The target is a TfoX/Sxy family protein from Undibacterium, possibly a single domain of it: MATDISFVEFIVDQCRHAGAVRYKKMFGEYALYCDDRVVAFLCDNQFFLKPHPQLKAMLDSVNEAPPYPGAKNYYLLSDELDQPQQLVALIRQAATLFPATKPKVSKRANKSDSK

The starting design is a 94-residue minibinder: HLKEEELIRLMSKSEEEAQFLLSLVERFRNEEEKNKFSKKETERFKSFAERVLKNPKFSKEQKERLFRALWIDAAENPVFLKIIEEINEKLEAQ

The predicted pose of the binder on its target:
């Protein structure tokens, strides 16, 4: 199965005020980033929020489901996607809870390292 | 409809390799183990992934199903995620 870019663009539009929202296509699906943290997977035109107890506490009811058969469970959002204020709050909180996946970008700043 | 384990067994060259990969998957799901992989284990995973990618026996869709499952399991491990991202780029170039 795959995720349509129109769904991804809808999600980005709904949550653009949460922070630096970006996405990356992977194997026909998408990862959603906020402030350089992976916060969700977009799979089969569905939104799978990365699990965390503090995020779970923000949801009225929790639908736990795997994004792919055999994967671990994530929080599958549905009604939340149509409530931008709630979705933004969830994504902002997620961005504070998970570590950034990238170190600083001082790449070849180790320039005088050697040679 | 194949589950991740079935995909791993389908694309492994031996039961020993399948068990190695299934062990990696279980460890990705364990909060205490998910970032405790040796360089040898990551190199072995990379070798497996490159062999599957290059194997014409499997369709692009079959390769995508395997790597999508591995991607979701390994997403919190930056070393494995980088390897899988490179595989995604190569697979898209096919």
């Amino acid at each position: 199965m795959a995720t349509d870019i129109s769904f991804v663009e809808f999600i980005v539009d709904q949550c653009r005020h949460a922070g630096a929202v970006r996405y990356k296509k992977m194997f026909g699906e998408y990862a959603l980033y906020c402030d350089d943290r992976v916060v969700a997977f977009l799979c089969d035109n569905q939104f799978f929020l990365k699990p965390h107890p503090q995020l779970k506490a923000m949801l009225d009811s929790v639908n736990e489901a795997p994004p792919y058969p055999g994967a671990k469970n994530y929080y599958l959002l549905s009604d939340e996607l149509d409530q931008p204020q709630q979705l933004v709050a969830l994504i902002r909180q997620a961005a504070t809870l998970f570590p950034a996946t990238k170190p600083k970008v001082s790449k070849r700043a180790n320039k005088s390292d050697s040679k | 409809h194949l589950k991740e384990e079935e995909l791993i067994r389908l694309m492994s060259k031996s039961e020993e390799e399948a068990q190695f990969l299934l062990s990696l998957v279980e460890r990705f799901r364990n909060e205490e183990e998910k970032n405790k992989f040796s360089k040898k284990e990551t190199e072995r995973f990379k070798s497996f992934a490159e062999r599957v990618l290059k194997n014409p026996k499997f369709s692009k869709e079959q390769k995508e199903r395997l790597f999508r499952a591995l991607w979701i399991d390994a997403a919190e491990n930056p070393v494995f995620l980088k390897i899988i991202e490179e595989i995604n780029e190569k697979l898209e170039a096919q």

The site spans target strands carrying K24, M26, E29, V38, F41 and Y74, and loops carrying F27, K50 and P67 to K72. The binder meets it mainly through helices 4 and 5 and its N-terminus, with W71 lying against target M26, F27, E29, Y30, A31 and F41. Nothing here has been tested at the bench: structures and effects on binding all come from a model. Each candidate changes the baseline, the best binder so far, and is compared with it.

What do R29I and I72Q do to the starting design? They are predicted to weaken binding. In binder helix 2, isoleucine cannot keep arginine's hydrogen bond to the target G70 backbone. In helix 4, Q72 trades contact with target Y74 for F41 and a hydrogen bond to Y68, which apparently does not compensate.

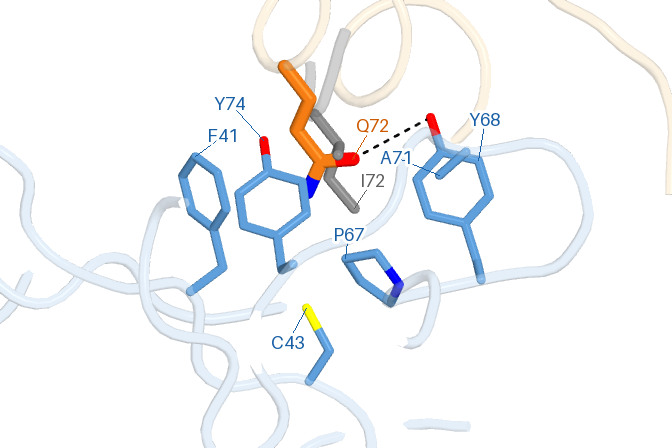
I72Q near target F41, Y68 and Y74, with the old side chain gray, the new one orange and target residues blue. Throughout, dashed lines are the polar contacts of just the one model drawn; some don't hold up in repeat predictions, and the text doesn't count them.

How about A69N with E85L? This candidate is predicted to bind worse. Binder N69 touches target Y68 as alanine did, but L85, in helix 5, keeps only M26 and gives up the salt bridge to K24, a plausible cost. Binder R68 also loses its hydrogen bond to the target F27 backbone.

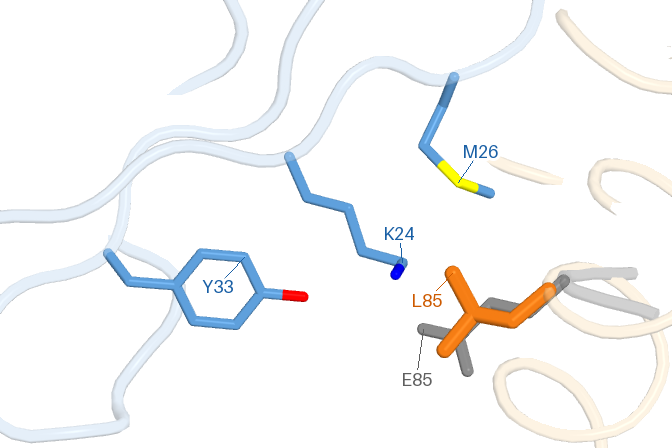
E85L beside target K24, M26 and Y33.

Does T42I matter? Predicted binding is about the same, and the baseline stands. Neither side chain at this helix 3 position holds a contact with the target.

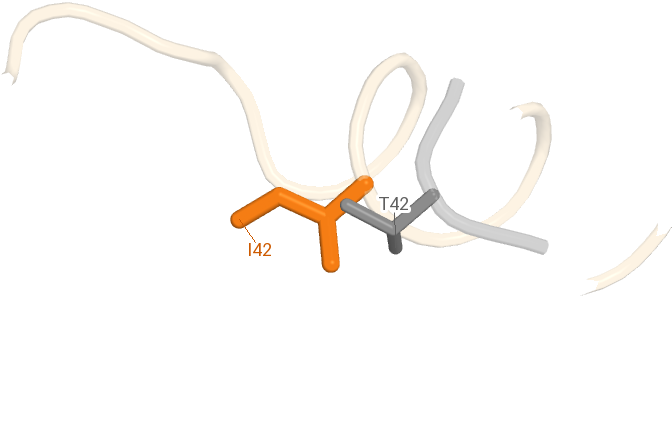
T42I, with no target residue near enough to draw.

What comes of E64R and I84L? The pair is predicted to strengthen binding and enters the baseline. Binder R64, in helix 4, rests against target F27, which glutamate only grazed. L84 keeps its contact with that ring, and binder I87 joins in. Fuller burial of F27 may explain the gain, though neither change can be credited alone.

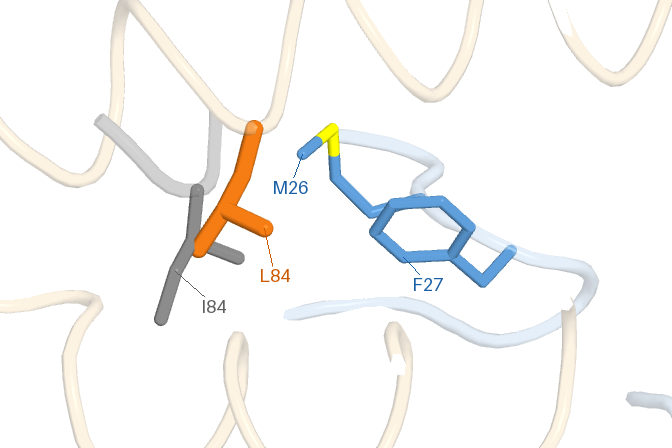
I84L next to target M26 and F27.

And N35Q with F67S? Predicted binding is far worse. Binder loop position 35 only skims the target either way. S67, in helix 4, still reaches target F27, but offers much less nonpolar surface than an aromatic ring. The binder also shifts, losing contacts from K3 and E4 to target P69 and Y68.

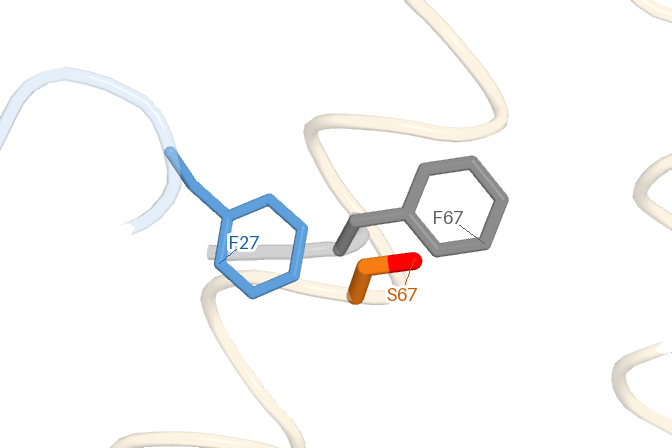
F67S beside target F27.

What happens with E4M alone? It is predicted to weaken binding. Glutamate, in binder helix 1, lay against target Y68, hydrogen-bonded to it and made a backbone hydrogen bond with P69. Methionine keeps none of this, and the binder moves, with R29 and A69 also losing hydrogen bonds to Y68. This loosened hold on the loop probably accounts for the result.

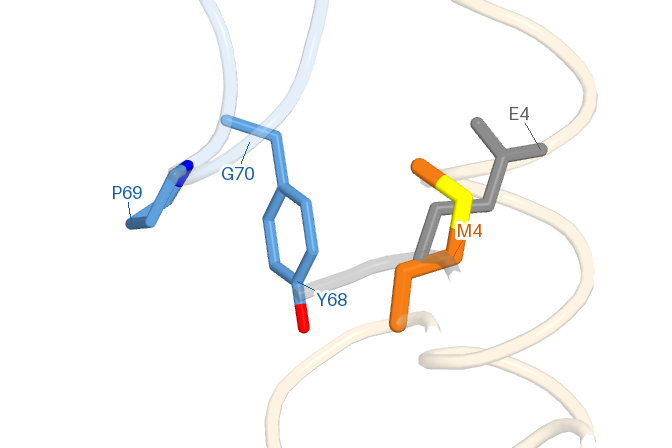
E4M near target Y68, P69 and G70.

How does E4Y fare alongside R68G? Binding is predicted to be roughly unchanged, so neither is kept. The binder repositions, and Y4 gives up glutamate's hydrogen bonds to lie against target G70 and A71. G68, in helix 4, loses the salt bridge to target E29 and most contact with F27. The contacts do not explain why these losses cost so little.

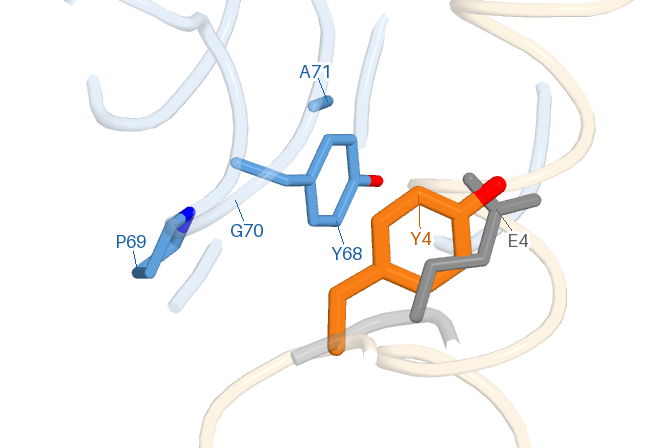
E4Y with target Y68, P69, G70 and A71.

What about A69F and N88H? Together they are predicted to bind worse. Binder H88, in helix 5, preserves asparagine's contacts with target M26 and F27, hydrogen bond included. F69 meets target G70 instead of Y68, and both A69's and E4's hydrogen bonds to Y68 disappear, suggesting that a large ring fits poorly there.

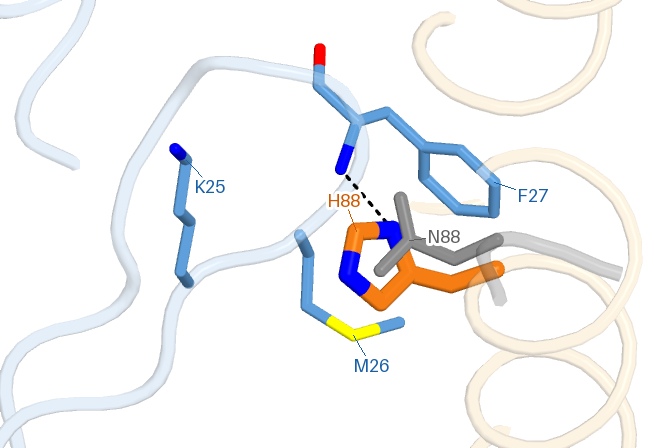
N88H beside target K25, M26 and F27.

Where do K3L and E76S lead? They lead to weaker predicted binding. Both sit in binder loops: L3 loses lysine's contact with target P69, while S76, short and uncharged, loses V38 and the salt bridge to K50. New hydrogen bonds elsewhere apparently fail to offset this.

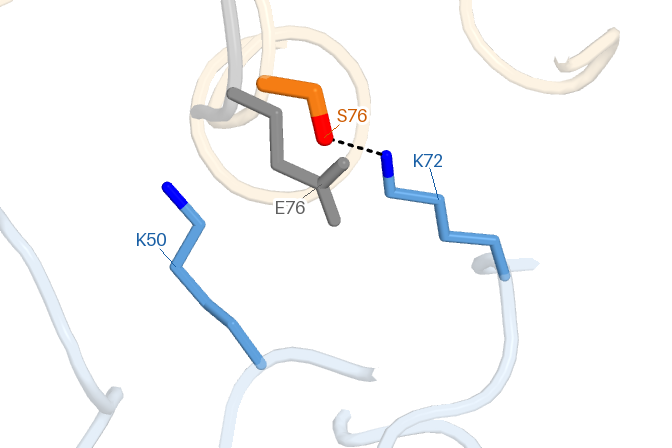
E76S near target K50 and K72, with the old binder laid onto the new pose.

What is the effect of R29F with L81A? The combination is predicted to weaken binding. Binder F29 leans on target K72 but cannot supply arginine's hydrogen bond to Y68. A81, in helix 5, loses only faint contact with target M26 and Y33. As with isoleucine, a nonpolar residue at 29 may leave the loop less well held.

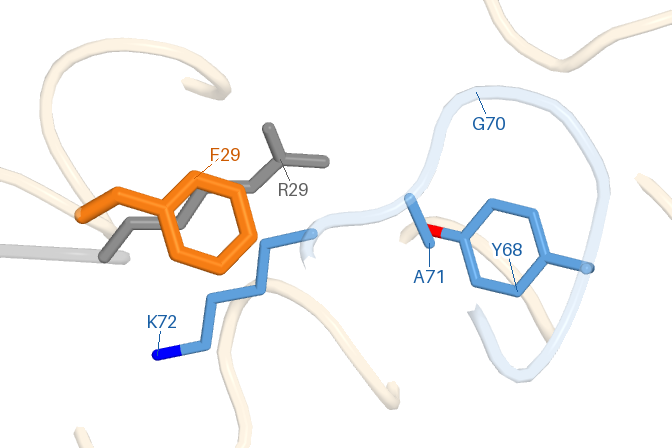
R29F among target Y68, G70, A71 and K72.

How do F67N and E85Q perform? This candidate is predicted to bind far worse. Binder N67 still touches target F27, but with a small polar group. Q85 stays against target M26 yet, being neutral, forms no salt bridge with K24. Either loss could contribute.

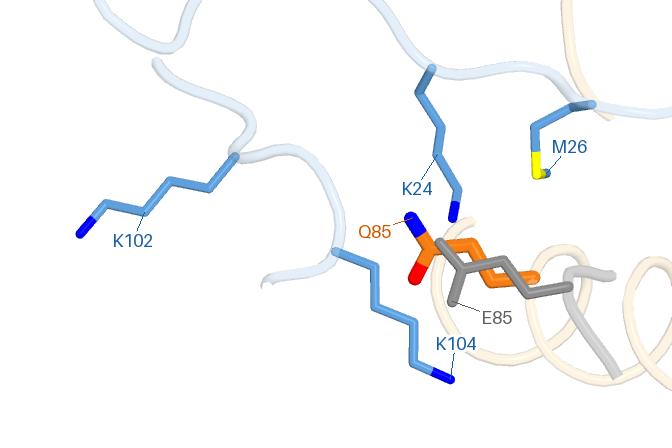
E85Q with target K24, M26, K102 and K104.

What if E85Q is paired with F67H? Again, predicted binding is far weaker. The target K24 salt bridge goes, as do several contacts with Y68 and P69. Binder H67 offers target F27 a ring, but a smaller, more polar one. The three replacements suggest that 67 needs a large hydrophobic group, though each came with another change.

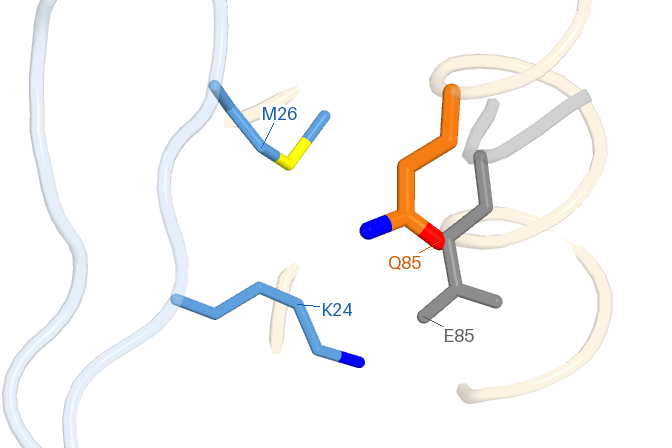
E85Q beside target K24 and M26.

What does A75I do by itself? It is predicted to strengthen binding and joins the baseline. In the binder loop after helix 4, alanine touched only target F41, whereas isoleucine also reaches V38, probably filling this hydrophobic patch better. Binder E76 gains contact with target P99, although A69 loses its backbone hydrogen bond to Y68.

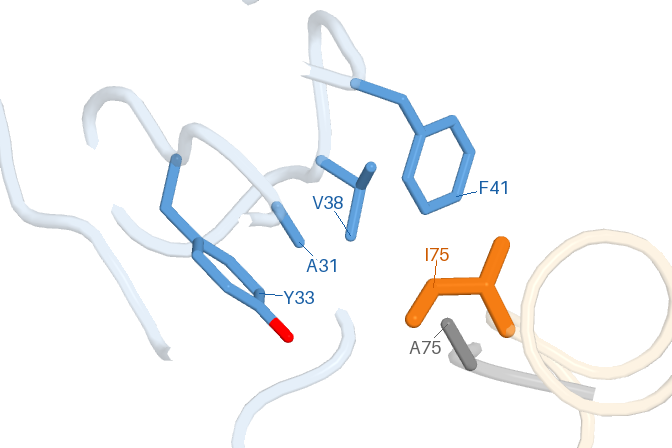
A75I among target A31, Y33, V38 and F41.

How do L7E and I75M compare? They are predicted to bind worse. Binder position 7, in helix 1, has no lasting target contact before or after. M75 still reaches target V38 and F41, but binder E76 loses P99. Flexible methionine may fit less snugly than branched isoleucine, or the new charge may disturb helix 1.

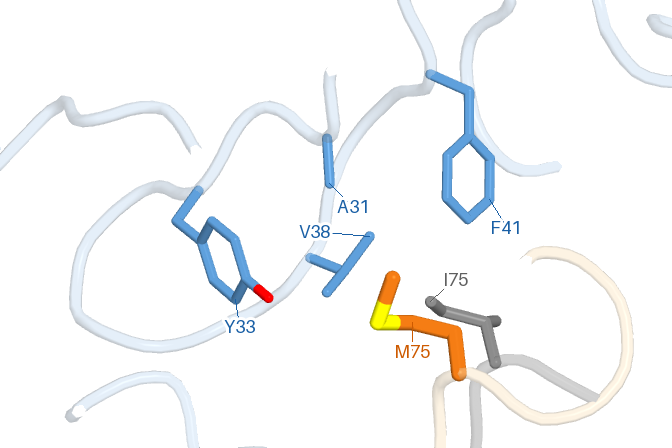
I75M among target A31, Y33, V38 and F41.

And K60R with I75A? Predicted binding weakens. Position 60, in binder helix 4, stays clear of the target. Returning to alanine removes the contact with target V38 and that of binder E76 with P99, reversing the earlier gains and pointing to position 75 as the cause.

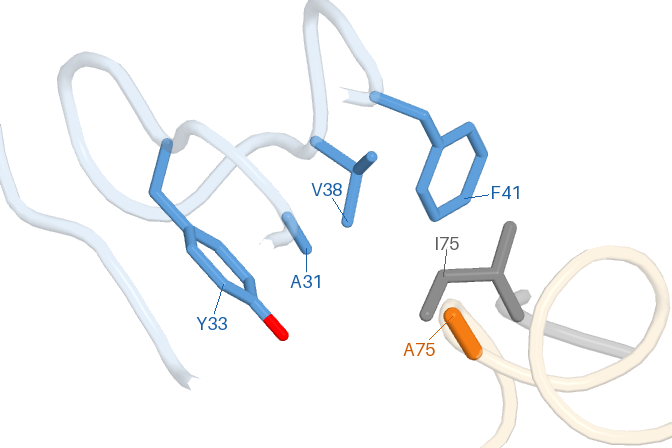
I75A among target A31, Y33, V38 and F41.

What follows from E4Q and L70F? The candidate is predicted to bind better and becomes the baseline. By now binder E4 holds only its backbone hydrogen bond with target P69; Q4 keeps that, lies against Y68 and hydrogen-bonds to it. Position 70, in helix 4, makes no regular target contact with either residue. Glutamine offers the visible explanation, but F70 could help within the binder.

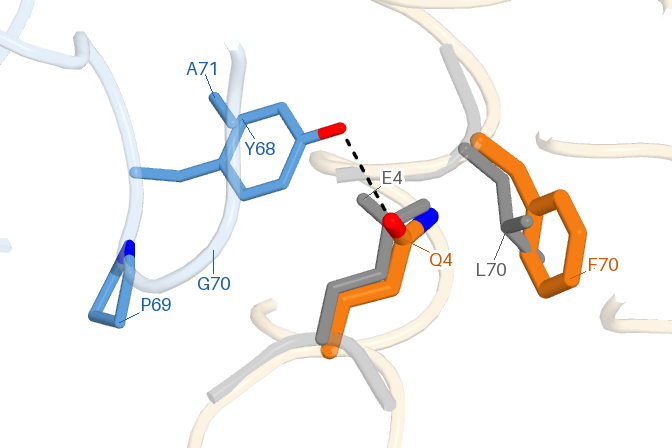
E4Q and L70F, with target Y68, P69, G70 and A71.

What do I72L and L84V bring? They are predicted to weaken binding greatly. Binder L72 still meets target F41, P67 and Y68, and V84 still meets F27, yet Q4, R29 and D73 all lose hydrogen bonds to Y68. Altered shape at 72 may unsettle that tyrosine, and the shorter valine may cover F27 less well.

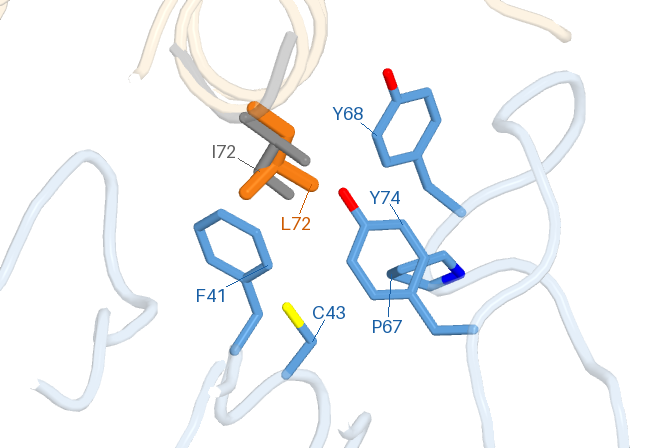
I72L among target F41, P67, Y68 and Y74.

How does L2A with R68E turn out? It is predicted to bind worse. Near the binder's N-terminus, A2 loses only a glancing contact with target P69. E68 replaces a salt bridge to target E29 with a like charge and drops hydrogen bonds to the M1 and F27 backbones. Binder R65 takes over arginine's bonds, so repulsion is a plausible cause, especially as glycine was tolerated alongside E4Y.

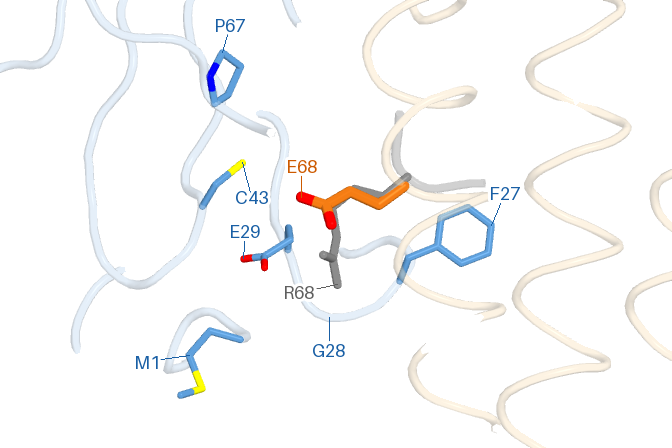
R68E near target M1, F27 and E29.

What about D73E and L84F? Predicted binding stays about level, and the baseline is retained. Binder E73, in helix 4, keeps aspartate's hydrogen bond to target Y68 and adds contact with it, while F84 meets F27 as leucine did. Both larger residues seem to fill the same roles.

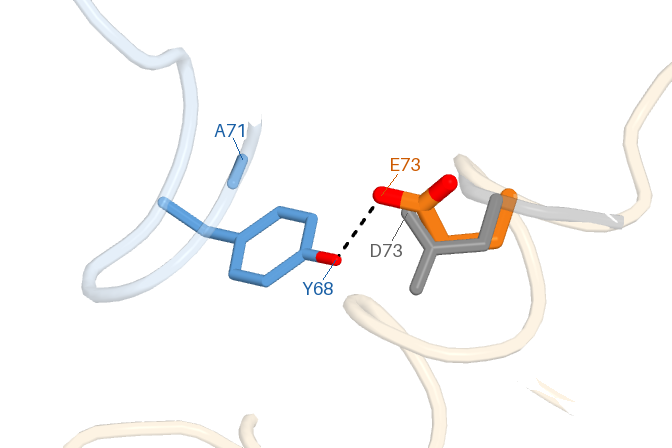
D73E beside target Y68 and A71.

The best design carries E4Q, E64R, L70F, A75I and I84L, and is predicted to bind far better than the start, with a confidently modelled interface: HLKQEELIRLMSKSEEEAQFLLSLVERFRNEEEKNKFSKKETERFKSFAERVLKNPKFSKEQKRRLFRAFWIDAIENPVFLKILEEINEKLEAQ

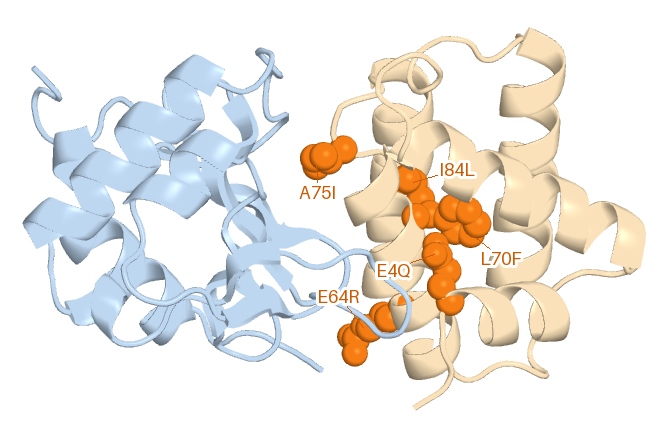
The whole final complex, target pale blue and binder pale orange, with side chains that differ from the start as orange spheres.

For this target, the predictions favor surrounding its F27 with large hydrophobic side chains: binder F67, W71, I87, L91 and leucine or phenylalanine at 84, with N88 hydrogen-bonding to its backbone. Isoleucine suits binder 75, against target V38 and F41, and 72, against F41, P67 and Y68. Target Y68 appears best held by hydrogen bonds from binder Q4, R29 and an acid at 73, with a small alanine at 69. Binder E76 and E85 pair with target K50 and K24, and binder R68 with target E29.

The predictions disfavor small or polar residues at binder 67, methionine at 4, nonpolar residues at 29, an acid at 68 and removing the charge at 76 or 85. Most of these warnings rest on paired changes, so the individual effects remain inferences.